# Tracing an antibody interface on a winged helix-turn-helix regulator

The target was a winged helix-turn-helix transcriptional regulator from the TACK group of archaea, possibly a single domain of it, and the starting binder was an antibody Fv. All structures and binding effects described here were computed, not measured in an experiment.

Target sequence: MVKLNKTDEKIVNTLKEAKKALTLQELADLTGEPSKKIFRSLRKLFENEIVSTQARKYSLLFEDLKAIKTKLASKGEEPDV

Starting design: VH: QVQLVQSGAEVKKPGSSVKVSCKASGGSVDDYPISWVRQAPGQGLEWMGWILLVVDDTNYAQKFQGRVIITADESSNTAYMELNSLKSEDTAVYYCAKAPSFDDVPVSLVDSQPLEIWGQGTMVTVSS VL: DIVLTQTPLSLPVSLGDQASISCRSSQSLLDSNGITLLHWYLQKPGQSPKLLIYKVSNRFSGVPDRFSGSGSGTDFTLKISRVEAEDLGVYFCSQTTPKTPYTFGAGTKLELK

Backbone model:
């Protein structure tokens, strides 16, 4: 089962609250996390089909964190931590 | 602006190893992919592999798999390429080169970008 | 591995000439996002390669507008509208397709007649 770490969840919640696509720098600013942590999380979320990207902005492919956790439970990936 | 400065020329015997360094300035080796490309005398360019330190990922050309080790050290801001079991055919100039920073490209495209800044090259001569 | 075939391998010119260099790929260079991953480098004598054109037609920073790239599918062209002395050297096309080794063409030497 793939588990989201704190940074992953911050990104998901931030994208849900924004209701629009955000850049990597906007996510770093809004979450208070370093850009490198945001990059690691976005790559993980993209590879697991949780976010999509266009024009260097990122948006959720799912309604909320609950839907994402349900999807990840069916995939069986190792935790990032 | 980023500059990549490589270690000096080396003369090696067959069967030995070489480790070439590539020190970045004006930016962090943790911010972009770094590739190693070599050029035998009078020949074209041959890509050896890349490292994306931020996610601890490496990718090697199949030809070099098992002989090449690409690493990077954020604290010294230096990338390294080690080539083992040297043969005379490994005589070449070895370049490090960086792709665009992850801030400038989407995460989906970070490992498919052109090489925008190159080091000056390191001549490695392998002779008996 | 994706093979890039450049023609000509040597291109003698006079200063002020128009020059055209062809690169043909053994397969499509289009990624899953619709981006064509074909690039051009110039290696001047005694120097490392320098990025000239990326993703078919985009000039890298500081590259004069006399350089232009075009093409689609598997056929690509680099053009120089008026050759200057500083343009002499070897031109390489290159591709960065995911999940395959990056590869380069054999090079085209642009040299004075």
């Amino acid at each position: 089962m793939v588990k989201l770490n704190k940074t992953d969840e911050k990104i998901v919640n931030t994208l849900k609250e924004a209701k629009k696509a955000l850049t990597l720098q906007e996510l770093a600013d809004l979450t208070g996390e370093p850009s490198k942590k945001i990059f690691r999380s976005l790559r993980k979320l993209f590879e697991n089909e949780i976010v999509s990207t266009q024009a260097r902005k990122y948006s959720l492919l799912f309604e909320d964190l609950k839907a994402i956790k349900t999807k990840l439970a069916s995939k069986g990936e190792e935790p990032d931590v | 602006q980023v500059q990549l400065v490589q270690s000096g020329a080396e003369v090696k015997k067959p069967g030995s190893s070489v480790k070439v360094s590539c020190k970045a300035s004006g930016g962090s080796v943790d911010d972009y992919p770094i590739s190693w490309v070599r050029q035998a005398p009078g020949q074209g360019l041959e890509w050896m592999g890349w490292i994306l330190l931020v996610v601890d990922d490496t990718n090697y050309a199949q030809k070099f798999q098992g002989r090449v080790i690409i690493t990077a050290d954020e604290s010294s801001n230096t990338a390294y390429m080690e080539l083992n079991s040297l043969k005379s055919e490994d005589t070449a100039v070895y370049y490090c080169a960086k792709a665009p920073s992850f801030d400038d490209v989407p995460v989906s495209l970070v490992d498919s970008q052109p090489l925008e800044i190159w080091g000056q090259g390191t001549m490695v001569t392998v002779s008996s | 591995d994706i093979v890039l075939t450049q023609t000509p391998l040597s291109l003698p010119v006079s200063l002020g000439d128009q020059a055209s260099i062809s690169c043909r790929s053994s397969q499509s260079l289009l990624d899953s996002n619709g981006i064509t991953l074909l690039h051009w480098y110039l290696q001047k004598p005694g120097q490392s390669p320098k990025l000239l054109i990326y993703k078919v037609s985009n000039r890298f920073s500081g590259v004069p507008d006399r350089f232009s790239g075009s093409g689609s599918g598997t056929d690509f062209t680099l053009k120089i509208s008026r050759v200057e002395a500083e343009d002499l050297g070897v031109y390489f096309c290159s591709q960065t397709t995911p999940k395959t080794p990056y590869t380069f063409g054999a090079g085209t030497k642009l040299e004075l007649k």

Residues are numbered sequentially along each chain, not by an antibody numbering scheme.

In the starting model, the heavy chain made the contacts. Heavy Leu52, Val54 and Val55 in CDR-H2 and heavy Phe102, Val107 and Val110 in CDR-H3 gathered around Phe39, on a target helix. Heavy Asp30, Asp31 and Glu74 formed salt bridges with target Lys36, as heavy Asp57 and Asp111 did with target Arg43. CDR-H3 also reached the target's strand residues Thr53 and Tyr58, and Arg56 in the loop between them.

Each round applied its swaps to the best design so far, called the template.

## Round 1: heavy Val54Phe + Pro106Trp

Two aromatic side chains went in together. Heavy Val54 had rested against target Lys36 and Phe39, with a backbone hydrogen bond to Arg40, while heavy Pro106 had lain against target Thr53.

The pair was predicted to weaken binding, and the starting design remained the template. The variant could not be placed reliably on the target. One or both rings may have been too bulky, but their effects could not be separated.

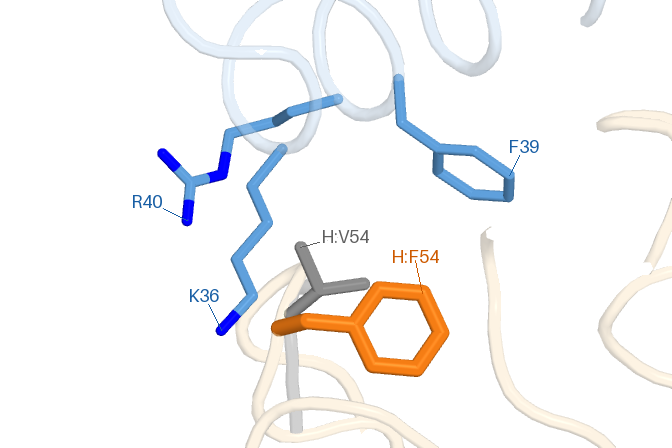
Heavy Val54Phe, with the old side chain in gray, the new one in orange, and target Lys36, Phe39 and Arg40 in blue. In every panel, a dashed line is a polar contact in that particular model; the text goes by what most predictions agree on, which may be fewer bonds.

## Round 2: heavy Phe102Asp

A short, acidic side chain replaced the ring of heavy Phe102, which had pressed against target Lys36 and Phe39.

The modelled interaction got much weaker, and the swap was dropped. No dependable bound arrangement emerged. Although an acid might seem a natural partner for lysine, the position probably needed nonpolar surface to cover the target's ring and the lysine's hydrocarbon stem.

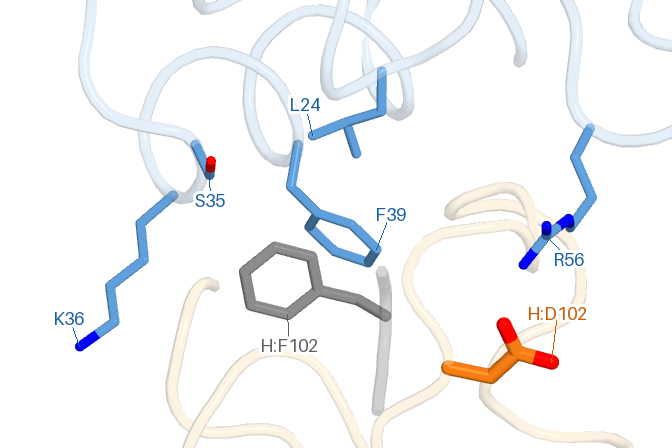
Heavy Phe102Asp, overlaid on the earlier design's pose, with target Leu24, Ser35, Lys36, Phe39 and Arg56.

## Round 3: heavy Val54Asn

Heavy Val54, which sat against target Lys36 and Phe39, became a polar asparagine.

Predicted binding was essentially unchanged, so the template kept valine. Asparagine lost the packing but preserved the backbone hydrogen bond to target Arg40. This suggested that valine's side chain contributed only modestly.

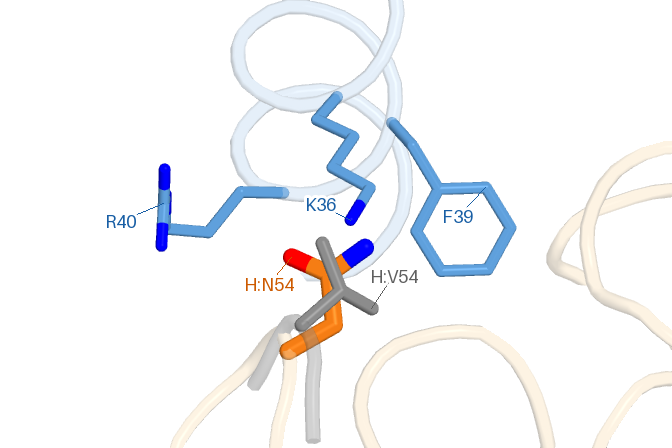
Heavy Val54Asn beside target Lys36, Phe39 and Arg40.

## Round 4: heavy Val55Phe + Phe102Glu

This round enlarged heavy Val55, which had touched target Phe39 and Arg40, and put an acid in place of heavy Phe102, next to target Lys36 and Phe39.

Together the swaps were predicted to impair binding severely, and neither was kept. The model gave no trustworthy placement. By analogy with round 2, glutamate was a plausible cause, though crowding at heavy position 55 could also have contributed.

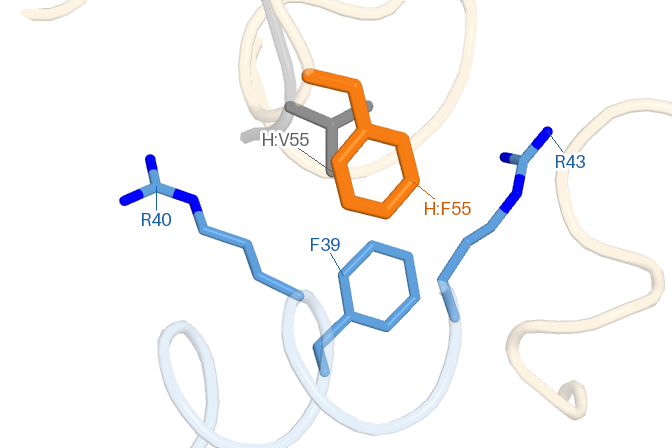
Heavy Val55Phe with target Phe39, Arg40 and Arg43.

## Round 5: heavy Val107Trp

Tryptophan replaced heavy Val107, which had nestled among target Phe39, Leu42, Arg43, Phe46 and Tyr58 while its backbone hydrogen-bonded to that tyrosine.

The modelled interaction became far weaker, and valine stayed. There was no reliable complex to inspect. Valine appeared to occupy a snug hollow between helix and strand, where the large indole ring probably could not fit.

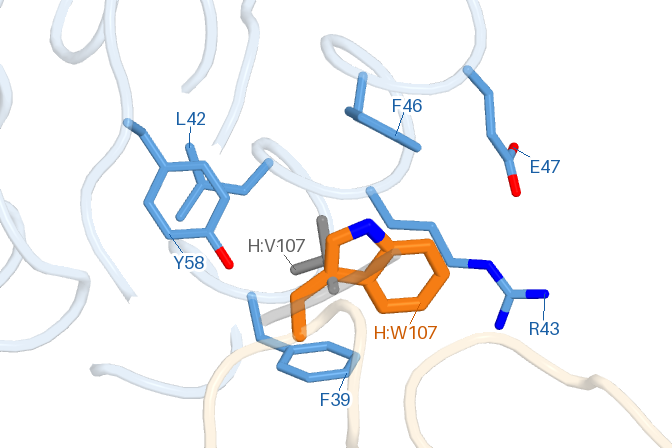
Heavy Val107Trp among target Phe39, Leu42, Arg43, Phe46, Glu47 and Tyr58.

## Round 6: heavy Phe102Met

Heavy Phe102, the ring lying against target Lys36 and Phe39, was exchanged for a flexible, nonpolar methionine.

The modelled interaction held about level, and the template did not change. Methionine touched the same target residues. Set beside the aspartate result, this implied that hydrophobic bulk mattered here more than aromaticity.

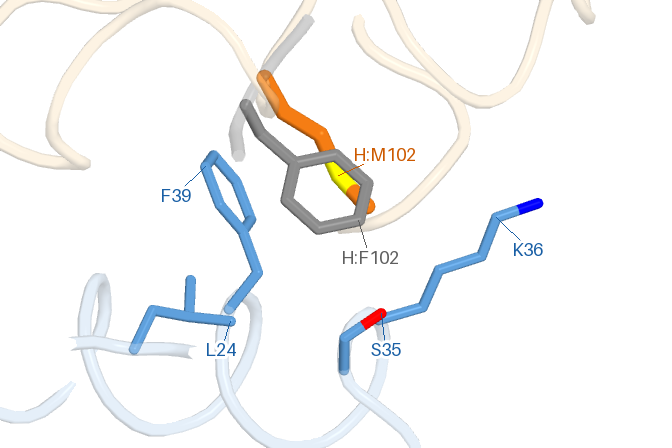
Heavy Phe102Met with target Leu24, Ser35, Lys36 and Phe39.

## Round 7: heavy Pro106Asp

Aspartate took the place of heavy Pro106 in CDR-H3, whose only steady partner had been target Thr53.

The swap was predicted to strengthen binding, and this variant became the template. Aspartate hydrogen-bonded to target Thr53 and to the backbone of target Arg56, and lay against both residues. Proline's side chain cannot form hydrogen bonds, so the carboxylate probably made better use of this polar edge of the target. The arginine's positive charge may also have helped.

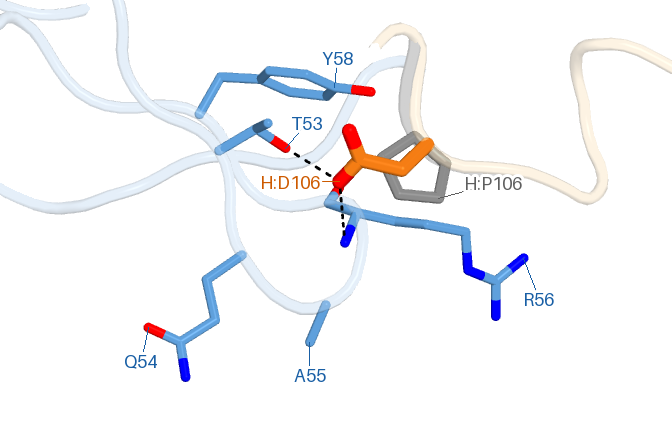
Heavy Pro106Asp alongside target Thr53, Gln54, Ala55, Arg56 and Tyr58.

## Round 8: heavy Asp57Glu

Heavy Asp57 in CDR-H2, salt-bridged to target Arg43, was lengthened by one methylene group.

Little changed in predicted binding, and aspartate was retained. Glutamate kept the salt bridge but came close to the similarly charged target Glu47. Any benefit of its longer reach may have been offset by repulsion.

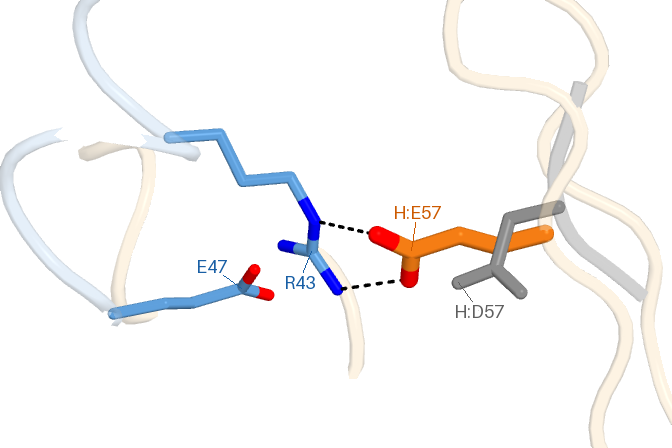
Heavy Asp57Glu near target Arg43 and Glu47.

## Round 9: heavy Ser108Ala

This swap removed the hydroxyl from heavy Ser108, a CDR-H3 residue that leaned on target Phe46.

The predicted effect was neutral, leaving the template as it was. Alanine met the same ring, which suggested that the contact did not depend on the hydroxyl.

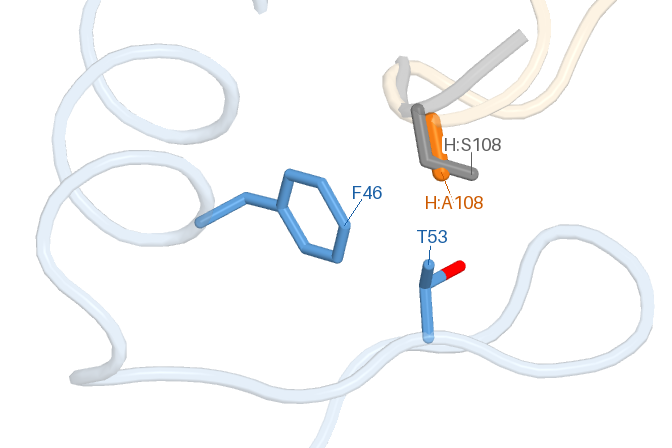
Heavy Ser108Ala with target Phe46 and Thr53.

## Round 10: heavy Ser28Tyr

In CDR-H1, heavy Ser28 had only grazed target Lys36. It was changed to tyrosine.

The modelled interaction was about as strong as before, and the swap was not carried forward. Tyrosine found no lasting partner on the target, so this position probably lay too far out on the rim for added size to matter.

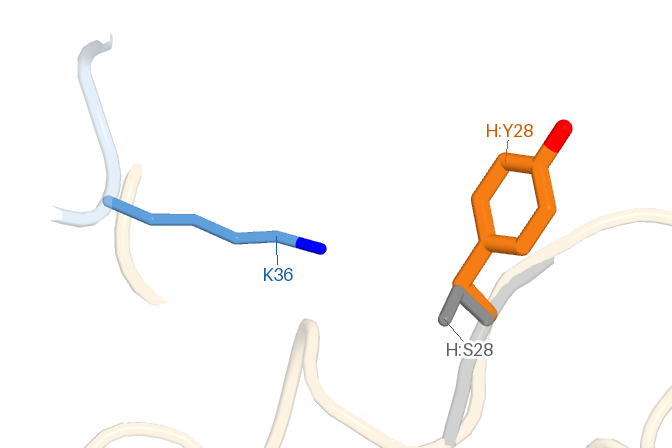
Heavy Ser28Tyr and target Lys36.

## Round 11: heavy Phe102Gly

Glycine removed the whole side chain of heavy Phe102 from its place against target Lys36 and Phe39.

This was predicted to impair binding, so phenylalanine remained. Glycine made no stable contact, and the surrounding interface shifted. Heavy Asp106 now touched target Tyr58, and heavy Asp111 gained a salt bridge to target Arg43. Heavy Val107 added a backbone hydrogen bond to that arginine but lost contact with target Phe46. The gains apparently did not repay the missing nonpolar packing, and glycine may also have loosened the loop.

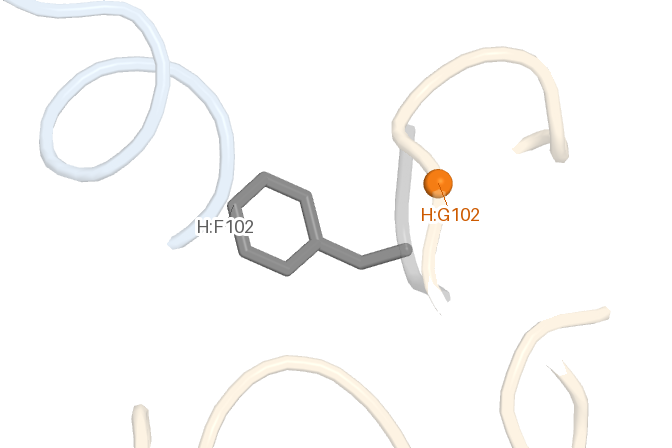
Heavy Phe102Gly, with the earlier binder overlaid on the new pose and no target residue near enough to draw.

## Round 12: heavy Asp106Gln

A longer, neutral glutamine replaced heavy Asp106, which had hydrogen-bonded to target Thr53 and the backbone of target Arg56.

Predicted binding weakened sharply, and the template kept aspartate. Glutamine still touched both residues and bonded to the target backbone at Ala55 and Arg56, but the hydrogen bond to target Thr53 was gone. Losing that bond and the negative charge was the likely cost, although the contacts alone hardly explained so large a drop.

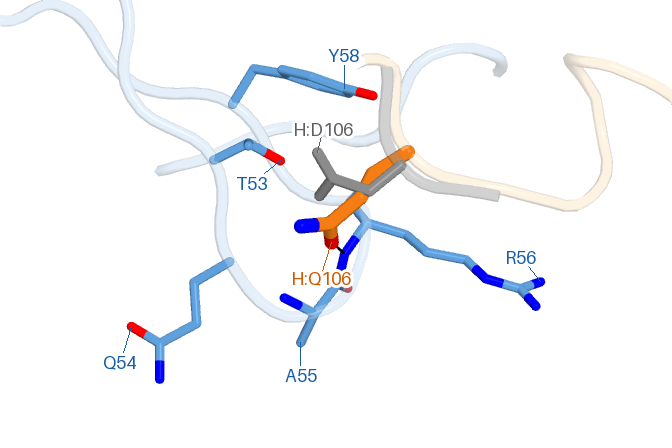
Heavy Asp106Gln beside target Thr53, Gln54, Ala55, Arg56 and Tyr58.

## Round 13: heavy Asp111Pro

Heavy Asp111 became proline. It had paired with target Arg43 in the starting design but had no persistent target contact in the current template.

The modelled interaction got weaker, and the swap was discarded. Proline also lacked a steady partner, so direct contacts offered no explanation. Its rigid backbone may have distorted CDR-H3, or the lost charge may have mattered near this basic surface.

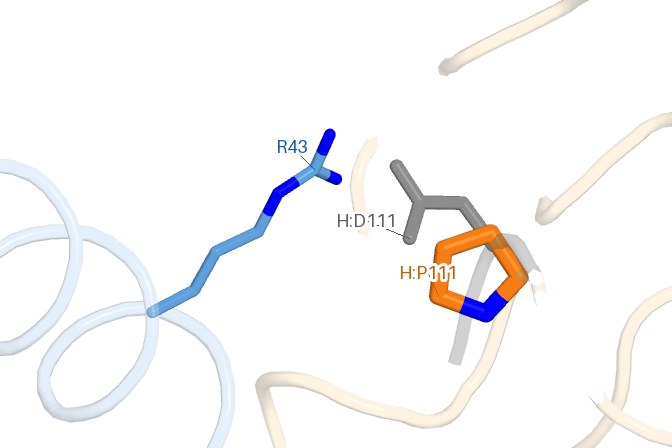
Heavy Asp111Pro and target Arg43.

## Round 14: heavy Asp103Glu

Heavy Asp103 in CDR-H3, which had just brushed target Arg56, was extended to glutamate.

The change was predicted to improve binding and joined heavy Asp106 in the template. Glutamate formed a hydrogen bond with target Ser35, while heavy Leu52 lost its contact with target Phe39. The extra length plausibly let the acid reach a partner that aspartate could not.

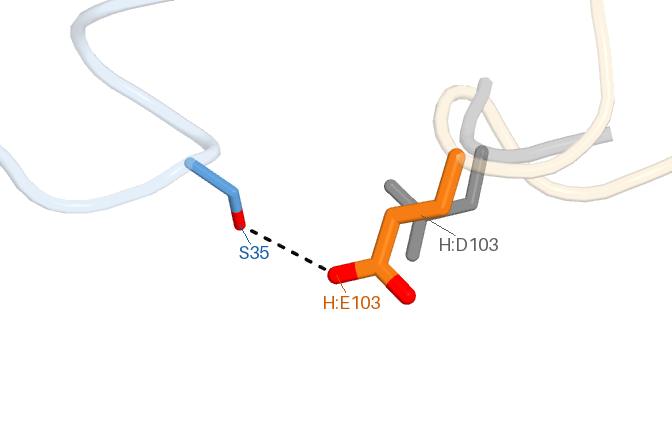
Heavy Asp103Glu with target Ser35.

## Round 15: heavy Val54Ile + light Gly34Ile

Isoleucine went into both chains. Heavy Val54 had contacted target Lys36 and Phe39, with its backbone bonded to Arg40, whereas light Gly34 in CDR-L1 had made no regular contact with the target.

The modelled interaction got stronger, and both swaps entered the template. Heavy Ile54 kept valine's contacts and added packing against target Arg40. Light Ile34 still had no steady target partner, and the bond between heavy Glu103 and target Ser35 disappeared. Fuller packing on the helix was one possible reason for the gain, but neither swap was tested alone, and an indirect light-chain effect remained possible.

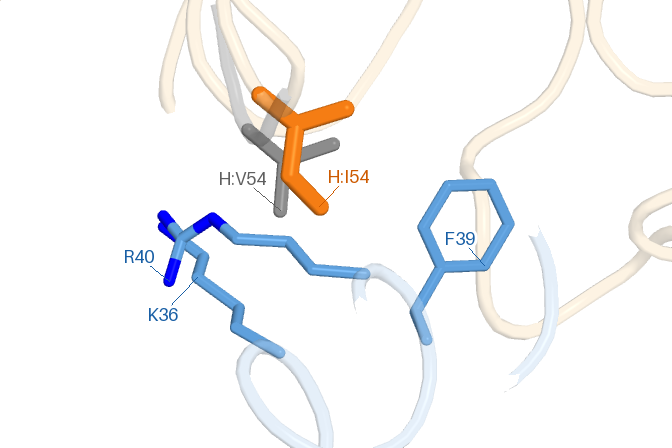
Heavy Val54Ile against target Lys36, Phe39 and Arg40.

## Round 16: heavy Val105Ile

Heavy Val105 in CDR-H3, in glancing contact with target Arg56 and Tyr58, was enlarged to isoleucine.

The swap was predicted to weaken binding and was not adopted. Isoleucine only skimmed target Arg56, and heavy Val55 came away from target Phe39. The added bulk may have nudged the loops without supplying useful packing of its own.

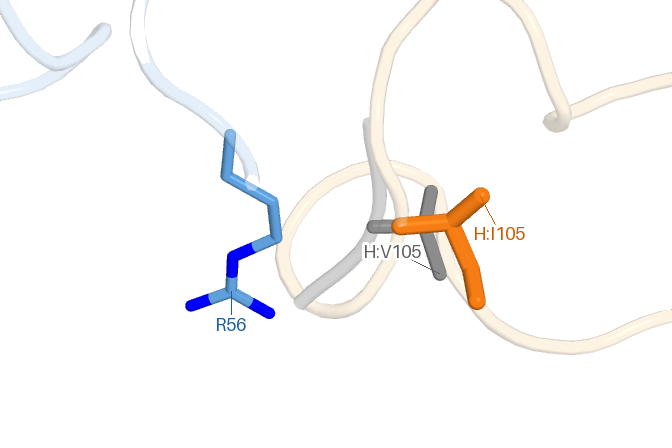
Heavy Val105Ile near target Arg56.

## The resulting design

The best design came from round 15 and carried heavy Val54Ile + Asp103Glu + Pro106Asp together with light Gly34Ile. It was predicted to bind far more strongly than the starting design, and its interface was modelled with confidence.

Final design: VH: QVQLVQSGAEVKKPGSSVKVSCKASGGSVDDYPISWVRQAPGQGLEWMGWILLIVDDTNYAQKFQGRVIITADESSNTAYMELNSLKSEDTAVYYCAKAPSFEDVDVSLVDSQPLEIWGQGTMVTVSS VL: DIVLTQTPLSLPVSLGDQASISCRSSQSLLDSNIITLLHWYLQKPGQSPKLLIYKVSNRFSGVPDRFSGSGSGTDFTLKISRVEAEDLGVYFCSQTTPKTPYTFGAGTKLELK

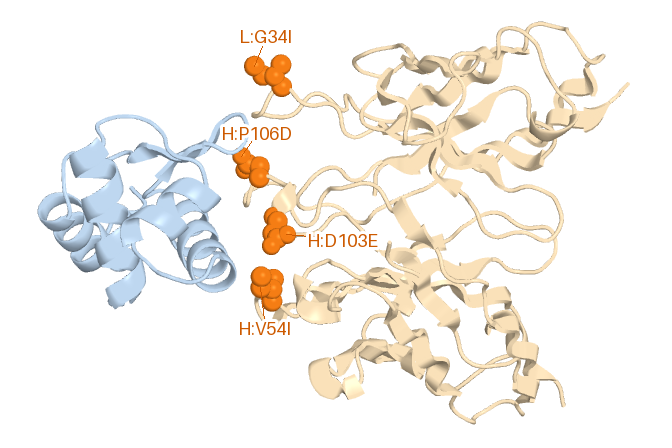
The whole final complex, with the target in pale blue, the binder in pale orange, and side chains that differ from the start as orange spheres.

## What this target wants from a binder

The predictions favored a nonpolar cluster around target Phe39, supplied by heavy Ile54, Val55, Phe102, Val107 and Val110. Heavy position 102 needed a sizeable hydrophobic side chain, with phenylalanine and methionine about equal, while heavy position 107 suited compact valine far better than tryptophan. Heavy position 54 was more tolerant: valine, asparagine and isoleucine all kept the backbone bond to target Arg40.

Around that cluster, the predictions favored well-placed acids. The clearest was aspartate at heavy 106, bonded to target Thr53 and the Arg56 backbone. Glutamate was preferred to aspartate at heavy 103, although in the final model it held target Arg56 through a backbone hydrogen bond and no longer bonded to Ser35. Heavy Asp30, Asp31 and Asp111 complemented the helix's positive charges at target Lys36, Arg40 and Arg43.

On the heavy chain, the predictions argued against aspartate or glycine at 102, tryptophan at 107, glutamine at 106, proline at 111 and isoleucine at 105. Glutamate at heavy 102 and aromatic rings at heavy 54, 55 and 106 also warranted caution, though each was tested only as part of a pair.